# Designing a minibinder for 5-hydroxyisourate hydrolase

Target sequence: MTQVVTISTHVLNTATGKPQKGVPVKLEVLTGNGSTWDQVSAESIETNSDGRIDSPFKHTLAVNENTATFRLRFETKDASVFYPYVEIVFVVQRTTGEDKQHLHIPLLLSPYAYSTYRGS

Starting binder: SSELDRALAEEARELRREMGREDLDQDDLLLIALVLANREPNADPRAVFRAYRRRFYRHLGDDGVSPGEIAEFLRLIYRLILTVQAAARQ

All structures and binding outcomes here are computer predictions, not laboratory measurements.

## L31K

What happens when lysine replaces L31 in the binder's second helix? The replacement is predicted to destabilize the complex. Leucine rests against the target's L12, and a charge probably suits that nonpolar neighbor poorly, though the variant cannot be placed reliably. The starting design remains the parent, the best design so far, on which each step builds.

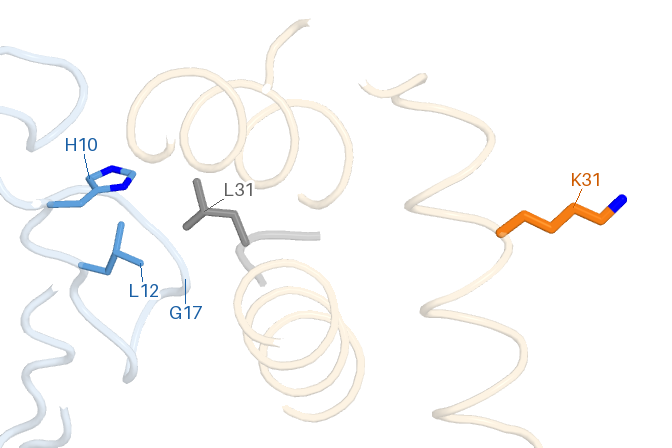
L31K laid onto the parent's pose near target H10, L12 and G17, with the old side chain gray, the new one orange and target residues blue. The close-ups each come from a single predicted structure, whose polar contacts are dashed; only those that persist from model to model count as bonds in the text.

## D27L

How does leucine fare in place of D27, on the same helix? It strongly destabilizes the predicted complex. Aspartate hydrogen bonds to the target's H10, H104 and Y117. The variant has no dependable pose, but a bulkier, greasy side chain plausibly fits badly among those polar groups. D27 stays.

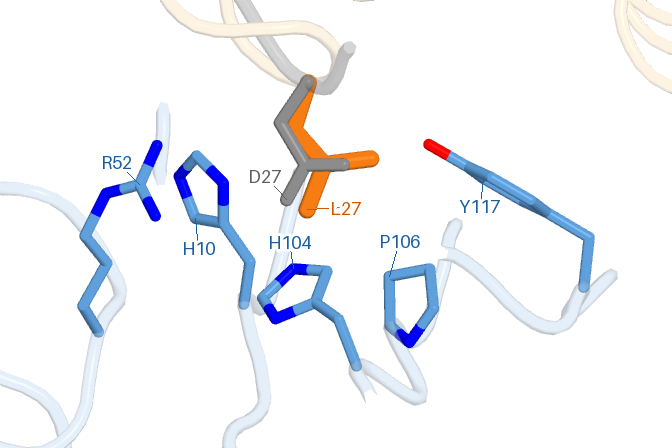
D27L among target H10, H104 and Y117.

## V35R

What does arginine do at the binder's V35, farther along helix 2? V35R is predicted to stabilize the complex and joins the parent. Both side chains only graze the target's G17, so the contacts at this step do not explain the gain.

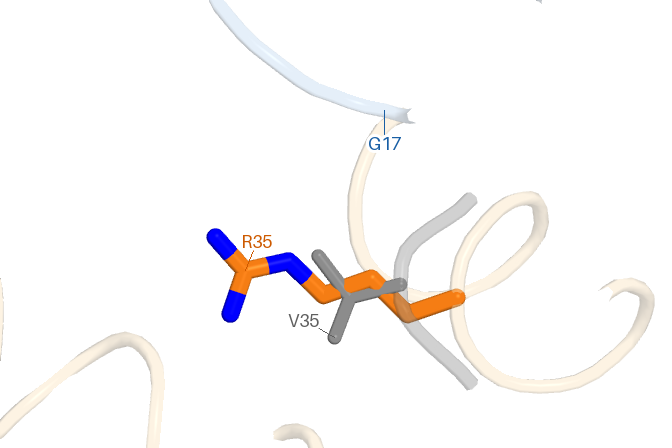
V35R beside target G17.

## E69D

Does shortening E69 to aspartate matter in the binder's fourth helix? Predicted stability is about the same, and the parent keeps E69. Either acid forms a salt bridge with the target's R118, suggesting that this pairing tolerates a change in reach.

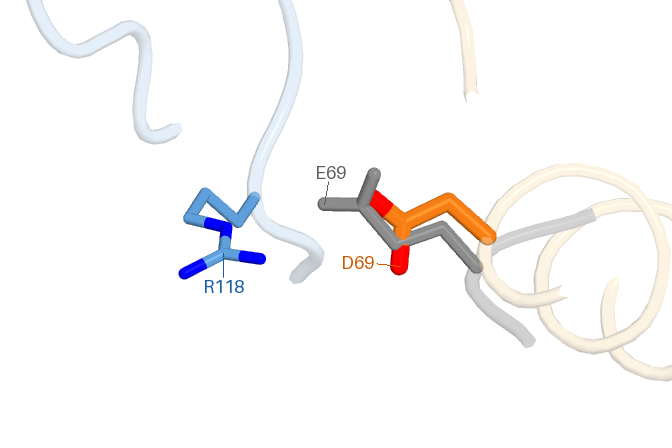
E69D beside target R118.

## Q26H and D27L

What if D27L comes with histidine at the neighboring Q26? The pair is predicted to destabilize the complex greatly and is dropped. In the parent, Q26 lies against the target's Y117 and hydrogen bonds to its S120. No trustworthy pose emerges for the variant. Since D27L alone carries a large penalty, this says little about histidine.

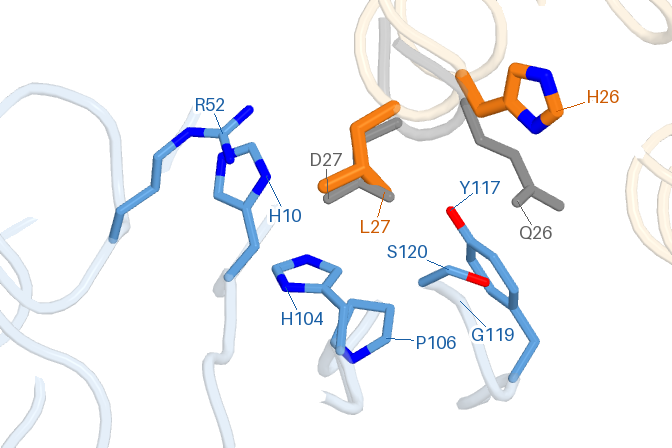
Q26H and D27L near target H10, H104, Y117 and S120.

## N38W

How does a large tryptophan do at N38 in helix 2? The modelled complex is about as stable as before, so N38 remains. Asparagine and tryptophan alike just brush the target's A15, and the ring apparently finds little extra surface to cover.

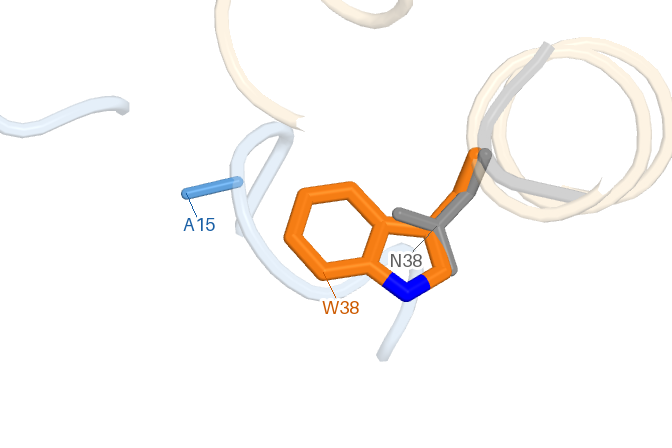
N38W beside target A15.

## Q26I and L30M

What follows from making Q26I and L30M together in helix 2? The prediction is a destabilized complex, and neither is kept. Isoleucine still meets the target's Y117 but loses glutamine's hydrogen bonds to S120. Methionine retains leucine's contacts with target L108 and Y117 and adds L12. The lost bonds or the longer side chain at position 30 could be responsible; this step cannot separate them.

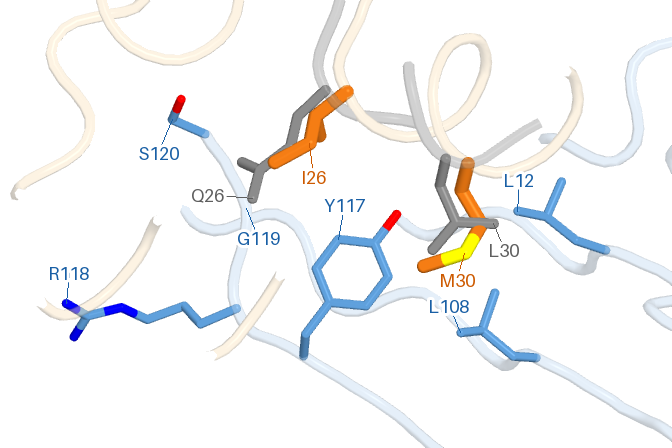
Q26I and L30M near target L12, L108, Y117 and S120.

## D27Q and L80H

How does the binder respond to D27Q in helix 2 plus L80H in helix 4? A large destabilization is predicted, so the parent stands. Glutamine lengthens and neutralizes the side chain facing the target's H10 and H104, while histidine puts a polar ring where leucine meets target T14. Either might disturb the fit, but the variant's placement is too uncertain to tell.

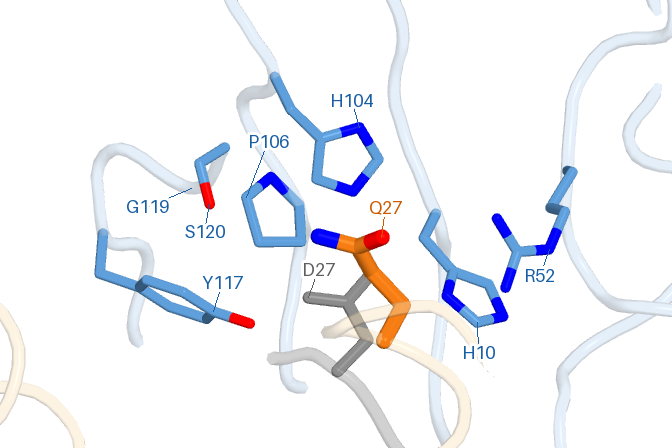
D27Q among target H10, H104 and Y117.

## L30Y and L31G

What about changing two adjacent binder leucines, with L30Y and L31G? Together they are predicted to destabilize the complex severely and are discarded. The parent's L30 contacts target L108 and Y117, and its L31 contacts target L12 and G17. Tyrosine may crowd the first site, while glycine strips away a side chain and can loosen a helix. Without a reliable pose, both remain conjecture.

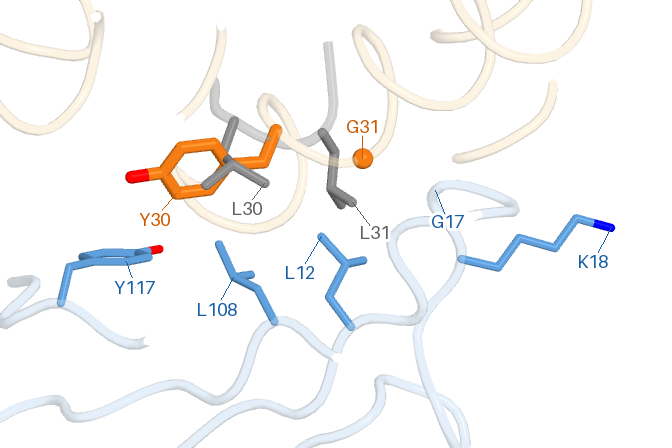
L30Y and L31G near target L12, G17, L108 and Y117.

## D27G and D28E

What happens with D27G and D28E, early in helix 2? Computed stability hardly moves, and the parent is retained. Glycine gives up aspartate's hydrogen bonds, and position 28 trades a faint contact with target R52 for one with H10.

Elsewhere, binder M19 and L31 gain contact with target P19, and binder R21 forms a salt bridge with target D50. Binder L30 and L34 lose target Y117 and G17, respectively. This rearrangement may compensate for the missing bonds, which appear dispensable in this combination.

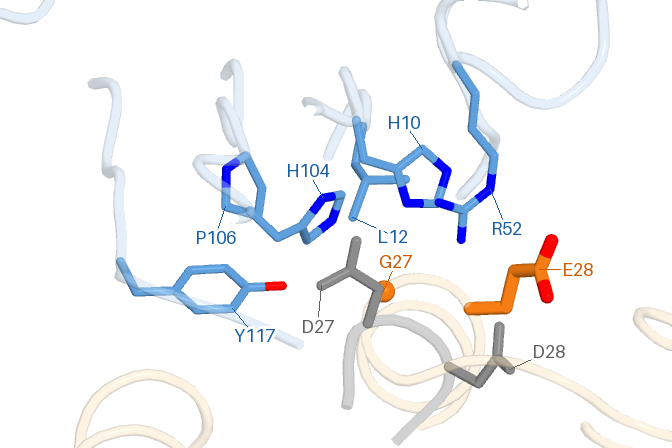
D27G and D28E near target H10, R52, H104 and Y117.

## L30V and L34A

What comes of trimming two helix 2 leucines, with L30V and L34A? This step is predicted to stabilize the complex greatly, and both replacements enter the parent. Valine keeps the contacts with target L108 and Y117 and adds L12. Alanine holds on to target T14 but gives up G17.

Binder M19, D27 and R35 also settle against target P19, L12 and G17, respectively. Smaller nonpolar side chains may let the helix sit closer, although neither replacement can be credited alone.

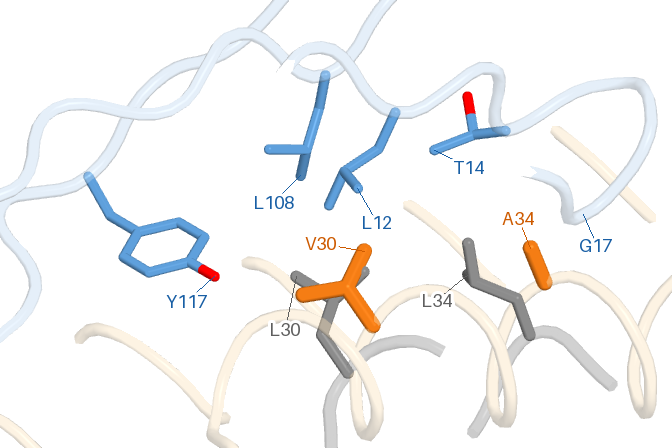
L30V and L34A near target L12, T14, G17, L108 and Y117.

## Q26M

Does methionine at the binder's Q26 make a difference? It leaves predicted stability essentially unchanged and is not adopted. In this parent, glutamine leans on target Y117 without bonding to S120, so there may be little polar contact to lose. Methionine keeps Y117 and adds target G119, and a backbone hydrogen bond appears between binder D27 and Y117, with no evident benefit.

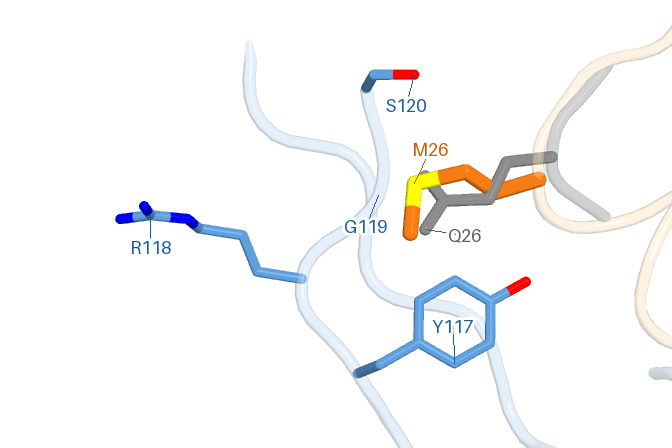
Q26M near target Y117, G119 and S120.

## D63L and T83Q

What do D63L in helix 3 and T83Q in helix 4 do together? They stabilize the modelled complex, and both carry forward. Neither original residue has a consistent partner on the target. Leucine now skims target S120 and glutamine skims A113, while binder Q26 regains its hydrogen bonds to S120. The benefit could be indirect and cannot be assigned to either replacement.

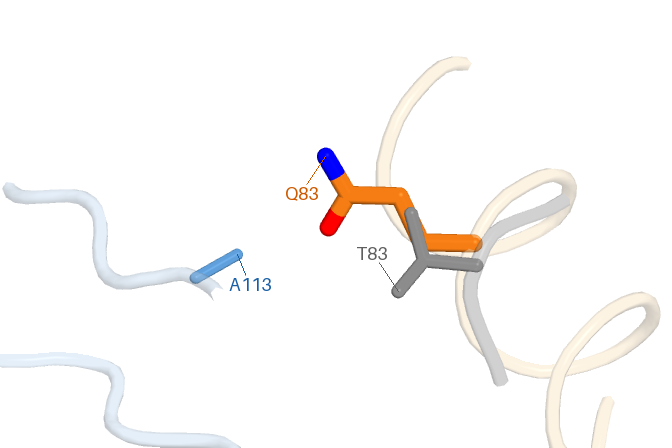
T83Q beside target A113.

## L15Y

How does tyrosine fare at L15 in the binder's first helix? L15Y is predicted to stabilize the complex and becomes part of the parent. Leucine makes no lasting contact, and tyrosine only just reaches target G17. Binder E18 gains a salt bridge with target K18, while binder Q26 loses its bonds to S120. A small shift in how the binder sits may explain the gain.

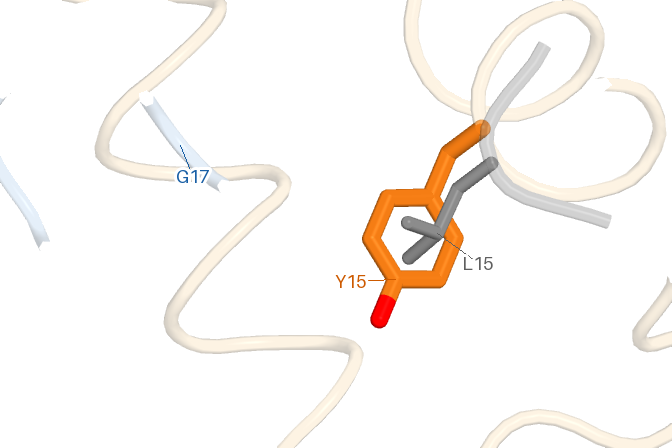
L15Y beside target G17.

## E69Y

What if the binder's E69 becomes tyrosine? The prediction shows no clear change in stability, so glutamate stays. Tyrosine finds no regular partner, and the salt bridge to target R118 disappears, as does the one between binder E18 and target K18. These charge pairs seem to contribute little overall, as is common near water.

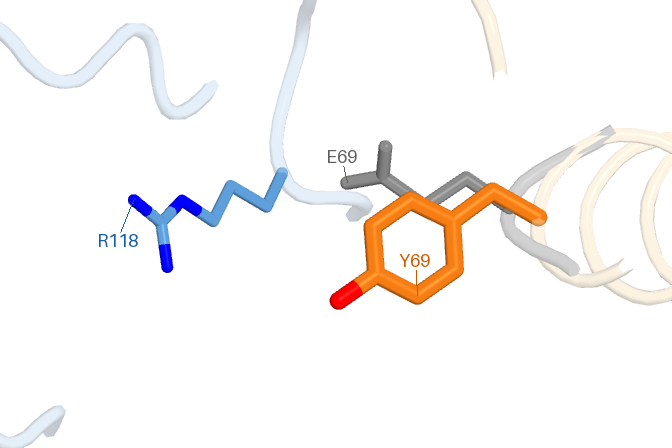
E69Y beside target R118.

## R21L

What does leucine do at R21, in the loop between the binder's first two helices? The complex is predicted to be about equally stable, and R21 is kept. Arginine sits near the target's R52, another positive charge. Leucine removes that pairing without forming a persistent contact, and binder L76 picks up target L108. Any repulsion between the arginines is probably mild.

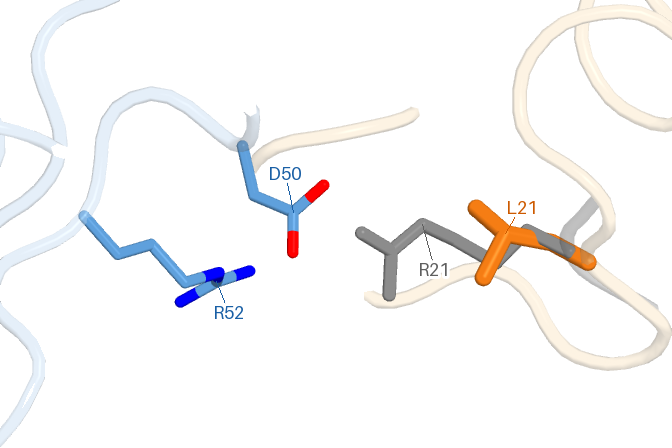
R21L near target D50 and R52.

## The resulting design

The best design carries L15Y, L30V, L34A, V35R, D63L and T83Q. It has a confidently modelled interface and is predicted to form a far more stable complex than the starting binder.

Final sequence: SSELDRALAEEAREYRREMGREDLDQDDLVLIAARLANREPNADPRAVFRAYRRRFYRHLGDLGVSPGEIAEFLRLIYRLILQVQAAARQ

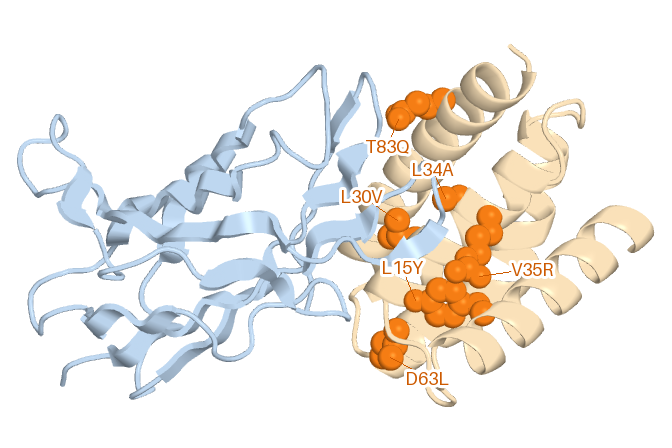
The whole final complex, with the target pale blue, the binder pale orange and side chains that differ from the start as orange spheres.

## What this target wants from a binder

The predictions favor an interface built around the binder's second helix. Compact nonpolar residues do best as a pair at positions 30 and 34, with valine against target L12, L108 and Y117 and alanine against T14. Between them, leucine suits position 31, covering target L12 and G17 through P19. Arginine is preferred to valine at 35, and in the final model it hydrogen bonds to the backbone of target G17.

At binder position 27, aspartate matches the target's H10, H104 and Y117, though glycine is tolerated alongside D28E. Position 26 accepts glutamine or methionine against Y117. Helix 4 adds nonpolar support, with F73 and L76 on target Y117 and L80 on T14, while its Q83 hydrogen bonds to target S110. Around the edges, the predictions favor binder Y15 and the combination of L63 and Q83, and are largely indifferent to the replacements tried at 21, 38 and 69.

They argue against leucine at 27 and lysine at 31, and against the pairs Q26I with L30M, D27Q with L80H, and L30Y with L31G. Close fit along helix 2 appears to matter more than the peripheral charge pairs.